The target was the regulatory protein TetR from Actinomycetes.

Target sequence: MPSGVRYSGGMVAESSPRRRTGGRSAVVLTSIRKAVEELIAERGSDAVTIPMVAERAGVNHSSIYRRWGDARTMINDLATYRLDPDRGLPDTGDLHADLTTWAQELISHYSVPVNAALLRGGAAAAGEDESDCLRDRRTEAAGFAARPGSTFTGDQVIDLLVAPIIYRAIFLPWTLPETDARIYVDELCDRST

Starting minibinder sequence (63 residues): MSLEQRILKQFLKAPTEKEALEVADEFFKENPELESKKGMFKGAIKVIYQNPELMEQVKEYLQ

Backbone model:
Amino acid sequence: MPSGVRYSGGMVAESSPRRRTGGRSAVVLTSIRKAVEELIAERGSDAVTIPMVAERAGVNHSSIYRRWGDARTMINDLATYRLDPDRGLPDTGDLHADLTTWAQELISHYSVPVNAALLRGGAAAAGEDESDCLRDRRTEAAGFAARPGSTFTGDQVIDLLVAPIIYRAIFLPWTLPETDARIYVDELCDRST
Amino acid sequence: MSLEQRILKQFLKAPTEKEALEVADEFFKENPELESKKGMFKGAIKVIYQNPELMEQVKEYLQ
Repeated sequence: MPSGVRYSGGMVAESSPRRRTGGRSAVVLTSIRKAVEELIAERGSDAVTIPMVAERAGVNHSSIYRRWGDARTMINDLATYRLDPDRGLPDTGDLHADLTTWAQELISHYSVPVNAALLRGGAAAAGEDESDCLRDRRTEAAGFAARPGSTFTGDQVIDLLVAPIIYRAIFLPWTLPETDARIYVDELCDRST
Repeated sequence: MSLEQRILKQFLKAPTEKEALEVADEFFKENPELESKKGMFKGAIKVIYQNPELMEQVKEYLQ
């Protein structure tokens, strides 16, 4: 089965796939992301085409078409904020450990001042539509909830794990580096049992 | 550096919040597929220009 796109039009990372070792796939996605960023900076996003990205990234353009379908969808997906754009979600077969790793990545990310400022900007701009940042977290949360052994829903992942971290990131940022992700993951897993 | 950070870096070259917001408005007119991110960036600009310590930290990280 080809490497799965988790969802088109706002792609967030999987179910049953996975557990793909991301070594080669992560390198390819990183190359595509870098190529898109360079081309947008050079020419603006309107001028960026899948053949240009494929050439710059050194990848087969059919892989890009299969994953995204067109350049605008690709750009929107790759421009969406991600915790670690060079890696997929943790998927070792140990769901508790994977959630803990993911939550720690979230904490580390929002401990960086520029990322915290973007988070606060997104929160201040909240309107009718779901922000790209919120959409990513909801899709990631749904991905964990769909895994074998899960006893929780995506909404519970948001409410019990993501929301407390975001609260600290916005309102108590000096406390965030000292936050122990395991406490939230334990609460999520215990409450949902 | 992520795409969002690269974009924000360009906006922060402006000398004032007002000018940064104007640069951002023009950027999103020229890049309509990124329109859904406009609110996030304009909010970040306001937060950063209104907090000199945060501006310093952000610029240090981005350079």

All structures and binding outcomes described here are computational predictions, and none was measured.

Round 1 introduced L3F, E4R and E33L into the binder, and the variant ranked better than the starting design, becoming the incumbent. In helix 3, E33 had hydrogen-bonded to target S45 but lay near the negatively charged D46. Leucine packed against target S45, R72 and I75, plausibly relieving that repulsion. In helix 1, F3 stayed against target E37, and R4 hydrogen-bonded to the target backbone at A79, where E4 had used Y81. The individual contributions could not be separated.

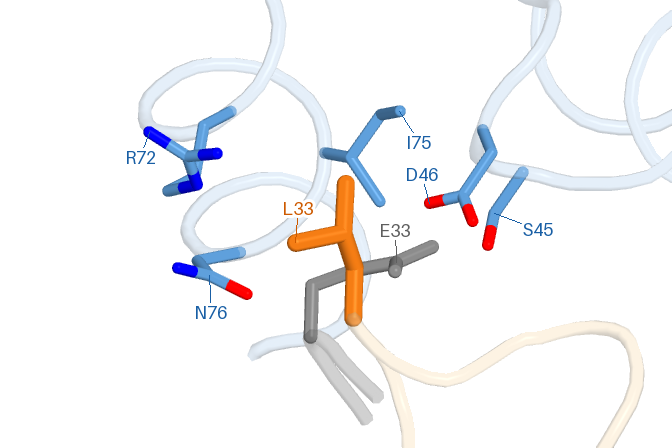
E33L near target S45, D46, R72 and I75, with the old side chain gray, the new one orange and target residues blue. In every panel, a dashed line is a polar contact in that particular model; the discussion ignores those that don't recur across predictions.

Round 2 combined L34F and M40K in helix 3 and scored below the incumbent. F34 packed against target I40, I75 and A79, while K40 kept methionine's contacts with target L118 and G122 and added a salt bridge to D132. The cost of placing a charge beside L118, or packing lost at binder L33 and K37, may have outweighed these gains.

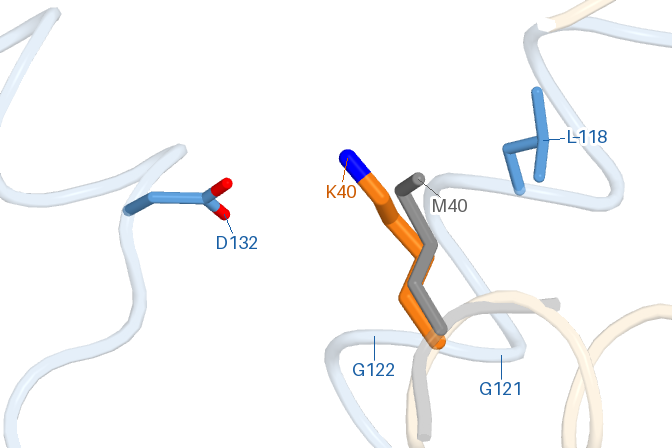
M40K with target L118, G121, G122 and D132.

With R4E and L54K, round 3 was predicted to bind far worse. E4 still rested on target Y81 but lacked arginine's hydrogen bond to the A79 backbone, which a carboxylate cannot donate. In helix 4, K54 lost leucine's faint contacts with target P113, A117 and R120. Either substitution could have been responsible.

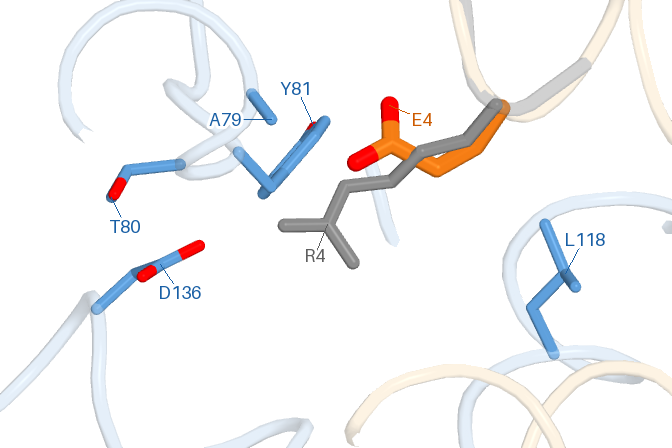
R4E with target A79, T80, Y81, L118 and D136.

Round 4 tested L33H, G39Y and V47Q, all in helix 3, and ranked far worse. H33 kept leucine's partners and added target D46, while Y39 only grazed target G121 and A125. Q47 replaced packing against target R120 with hydrogen bonds to R120 and the A117 backbone. These may not have repaid the cost of burying polar groups, and binder K37 and L62 also lost packing.

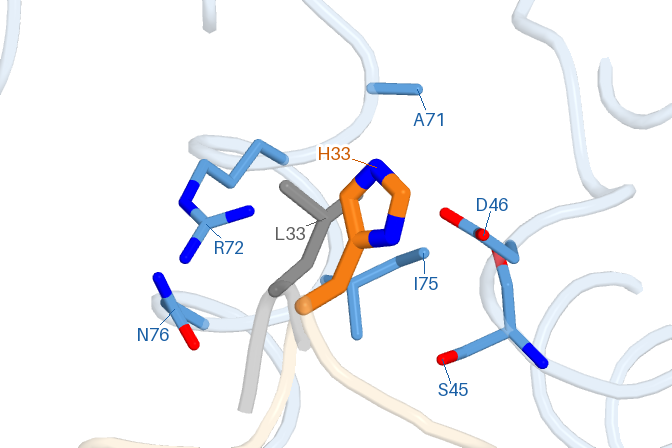
L33H among target S45, D46, R72 and I75.

In round 5, E30D and L33R were predicted to destabilize the complex. D30 in helix 2, like the glutamate before it, hardly reached the target. R33 retained leucine's packing and added a salt bridge to target D46 and hydrogen bonds to the S45 and V48 backbone. The contacts did not explain the decline.

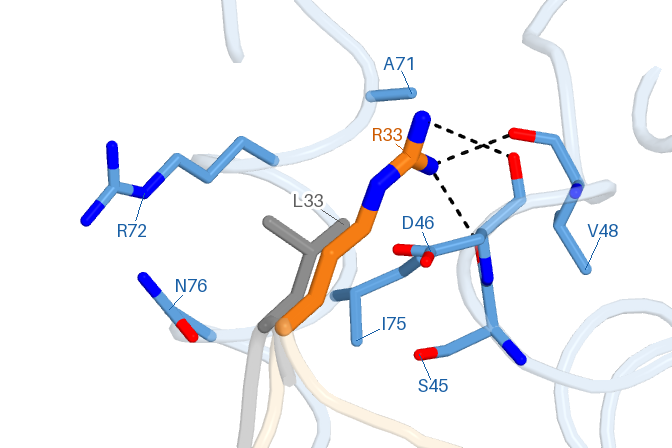
L33R with target S45, D46, V48, R72 and I75.

The round 6 variant, L8Y with L33S, scored far below the incumbent. It could not be placed reliably on the target, so its contacts were unknown. Tyrosine may have been too bulky where L8 in helix 1 had met target L118, and serine too short to reach target R72 and I75.

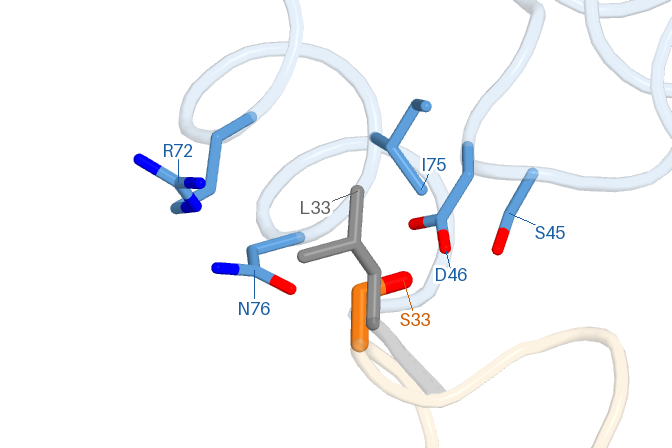
L33S laid onto the incumbent's pose, beside target S45, R72 and I75.

Round 7 brought in R4K, L33N and L34N and ranked far worse. The binder shifted, with K4 moving from target A79 and Y81 to L83 and D84, and N34 hydrogen-bonding to target T80. N33 lost the packing against target S45, R72 and I75, suggesting that short polar side chains held this end of helix 3 poorly.

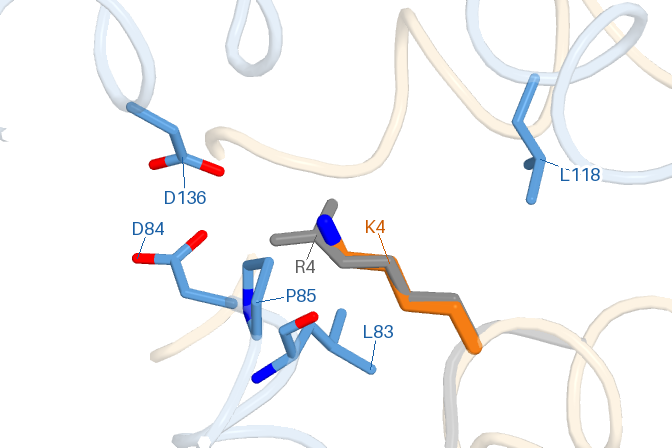
R4K near target L83, D84 and P85, with the old binder laid onto the new pose.

Round 8 paired N31S with L33Q and was predicted to bind better, so both were carried forward. S31, in the loop before helix 3, kept the hydrogen bond to the target S45 backbone and added contact with G44. Q33 still packed against target R72 and I75 and now hydrogen-bonded to N76 and the R72 backbone. Glutamine appeared to combine sufficient reach with a well-placed neutral amide, although its effect was not isolated. Binder F27 also gained contact with target I40.

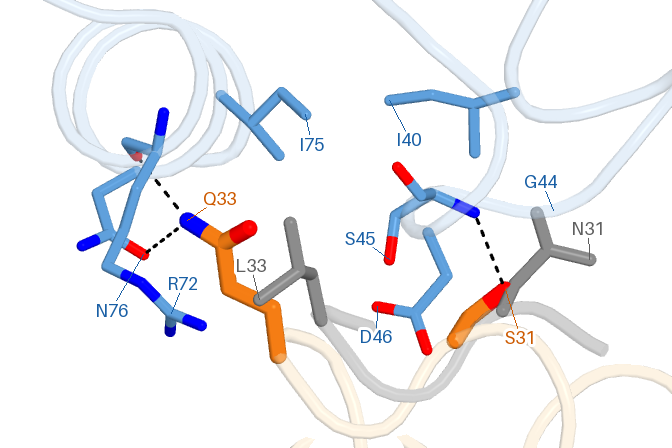
L33Q and N31S with target G44, S45, R72, I75 and N76.

F3L and S31G, in round 9, scored far below the new incumbent. The pose shifted, and L3 packed against target V36, E37, I75, L78 and A79 but missed I40, which F3 had reached. G31 made no lasting contact, and binder F27 also left target I40. A more flexible loop without its hydrogen bond to target S45 may have loosened this region.

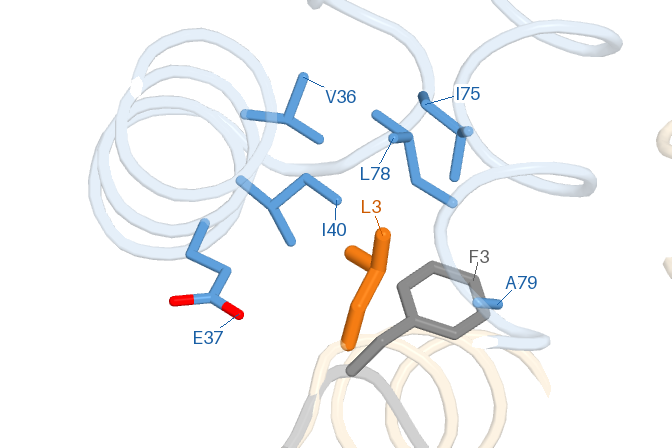
F3L among target V36, E37, I40, I75, L78 and A79.

Round 10 applied K37R, F41L and Q57V, which were predicted to destabilize the complex greatly. No dependable binding mode emerged. In the incumbent, K37 had linked the target A79 backbone and D132, F41 had lain against target L118, and Q57 against target P113. Disturbing any of these could have contributed.

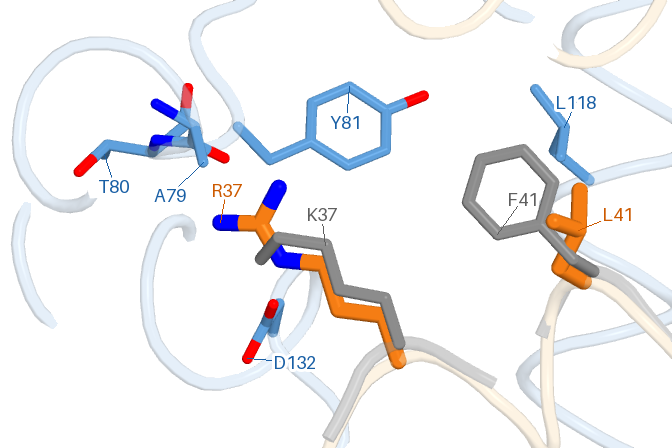
K37R and F41L laid onto the incumbent's pose, near target A79, L118 and D132.

For R6Y and A44E in round 11, predicted binding was far worse, and the binder's placement was uncertain. Tyrosine could not reproduce the salt bridge from R6 to target E37. Glutamate added bulk and charge where A44 in helix 3 had fitted against nonpolar target A117 and L118, a likely mismatch.

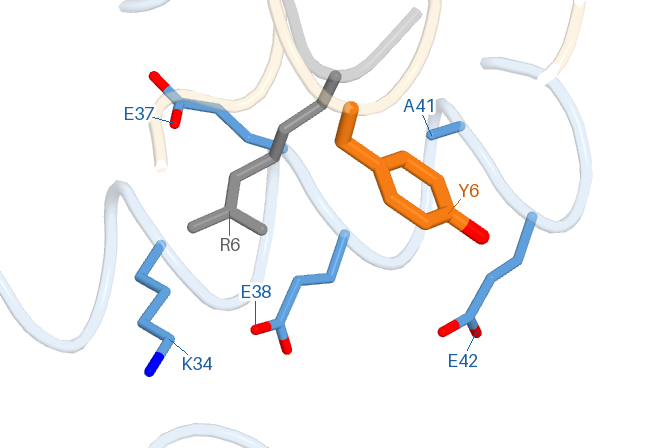
R6Y laid onto the incumbent's pose, beside target K34, E37 and E38.

Round 12 made the substitutions M1Q and R4L, scored above the incumbent and replaced it. The Q1 backbone hydrogen-bonded to target R33, whereas M1 had only brushed target E37. L4 exchanged arginine's hydrogen bond for packing against target A79 while staying on Y81, suggesting that a nonpolar side chain suited this patch. Binder S2 also reached target P85, and F3 reached target R33 and V36. The pair improved the ranking even though binder R6 lost its salt bridge.

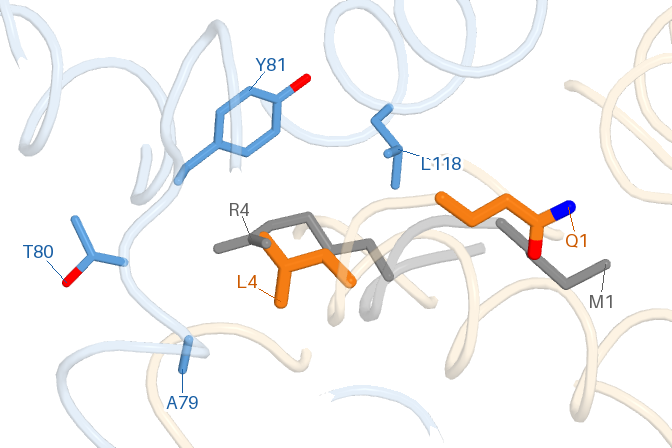
R4L and M1Q with target A79, T80, Y81 and L118.

In round 13, S31N with G43H ranked far worse. N31 preserved the hydrogen bond to the target S45 backbone. H43 in helix 3 pressed against target G121, A124 and A125, where glycine had only skimmed G121. The pose shifted and binder S2, F3 and R6 lost contacts, consistent with the larger side chain displacing the binder.

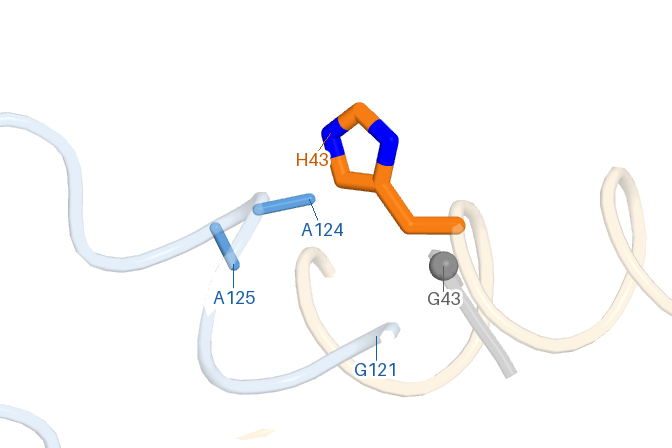
G43H facing target G121, A124 and A125.

Round 14, with Q1V and G43Q, was predicted to bind far worse. V1 lost the backbone hydrogen bond to target R33. Q43 met the same target residues as histidine had, and binder V47 lost contact with target R120. This again suggested little room at position 43, though neither substitution there was tested alone.

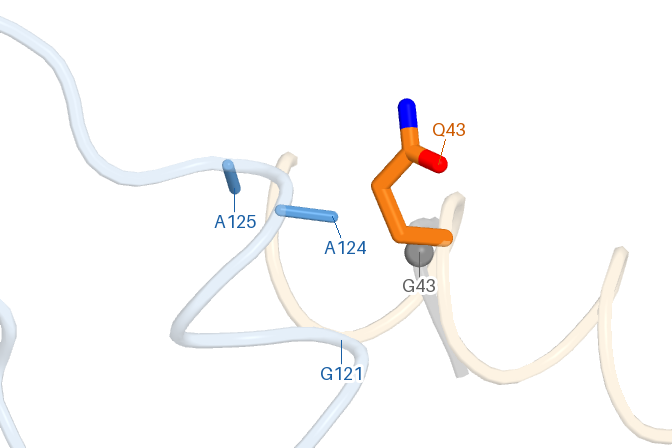
G43Q facing target G121, A124 and A125.

The round 15 pair, E30I and G39L, scored below the incumbent. I30 kept the backbone hydrogen bond with target S45 and added packing on G44, while L39 made firmer contact than glycine with target A125. Packing lost between binder S2 and target P85, and between binder K37 and target D132, may have offset these additions.

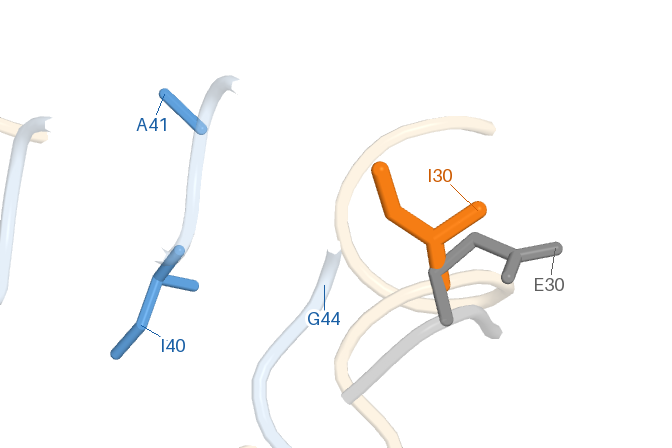
E30I beside target I40, A41 and G44.

Round 16 introduced Q10L and F27I and ranked far worse, yielding no trustworthy pose. Q10 in helix 1 had contacted target E37, and F27 in helix 2 target I40. Leucine may have suited the acidic neighbor poorly, or the shorter, branched isoleucine may have failed to fill the aromatic ring's place.

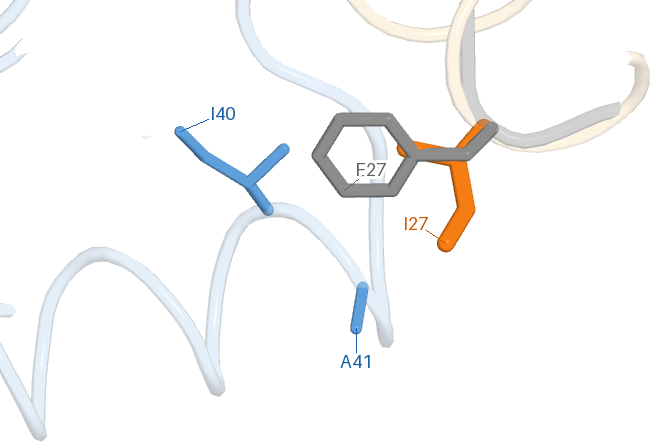
F27I laid onto the incumbent's pose, next to target I40 and A41.

E30Q and K37Q were predicted to destabilize the complex strongly in round 17. Q30 retained its backbone hydrogen bond with target S45. Q37 still hydrogen-bonded to the target A79 backbone but lost lysine's packing and its salt bridges to target D132 and D136. Removing the positive charge from this acidic patch was the likelier cause.

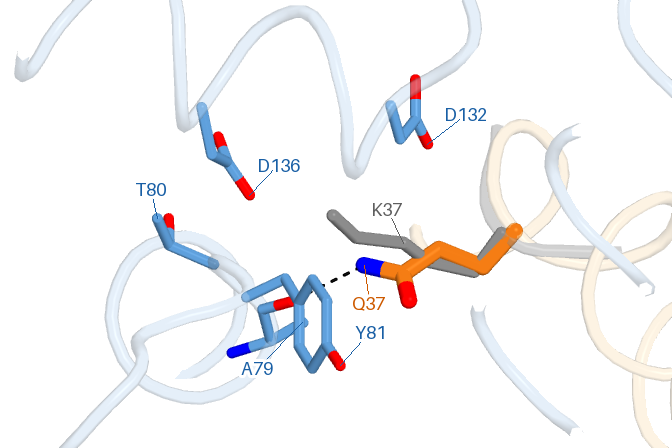
K37Q with target A79, D132 and D136.

Round 18 combined K37R with V58L and scored far below the incumbent, with no reliable pose. Arginine kept the charge, but its broad guanidinium group may not have fitted between target A79 and D132, in keeping with round 10. Leucine could also have crowded target P113 and V114, where V58 in helix 4 had packed.

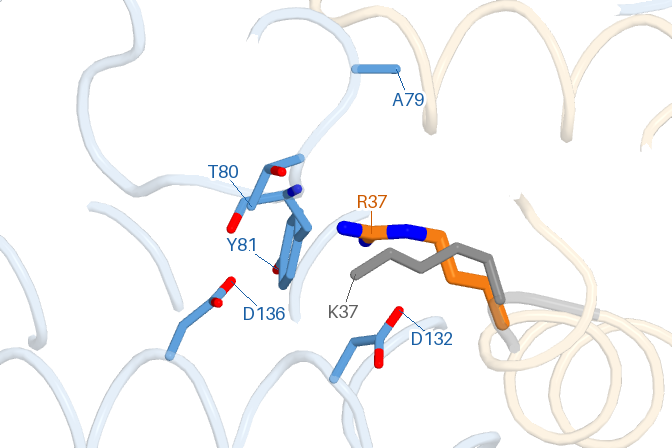
K37R with target A79, Y81, D132 and D136.

The best design was the round 12 variant, which ranked far better than the start and had a confidently predicted interface. Its net substitutions were M1Q, L3F, E4L, N31S and E33Q.

Final sequence: QSFLQRILKQFLKAPTEKEALEVADEFFKESPQLESKKGMFKGAIKVIYQNPELMEQVKEYLQ

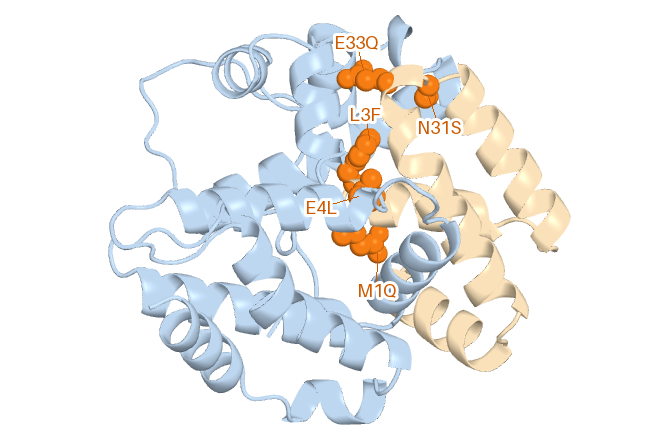
The final complex, with the target pale blue, the binder pale orange and side chains that differ from the start as orange spheres.

Overall, the predictions favored nonpolar packing from binder helix 1, with phenylalanine at position 3 against target V36, I40, L78 and A79, and leucine at 4 against A79 and Y81. They favored serine at binder position 31 for the target S45 backbone, neutral glutamine at 33 for R72, I75 and N76, and lysine at 37 for the acidic D132 and D136. A largely hydrophobic surface was retained from the start, with binder L8, M40, F41 and A44 around target L118, and binder V58, Y61 and L62 around target V114. Binder F27 added aromatic contact with target I40.

Variants were disfavored when they replaced binder K37, enlarged G39 or G43, placed charge at 40 or 44, or carried glycine at 31 or a short or charged side chain at 33. Because substitutions always came in groups, these preferences remain inferences. New salt bridges or packing did not by themselves improve predicted binding, particularly when existing contacts were lost elsewhere.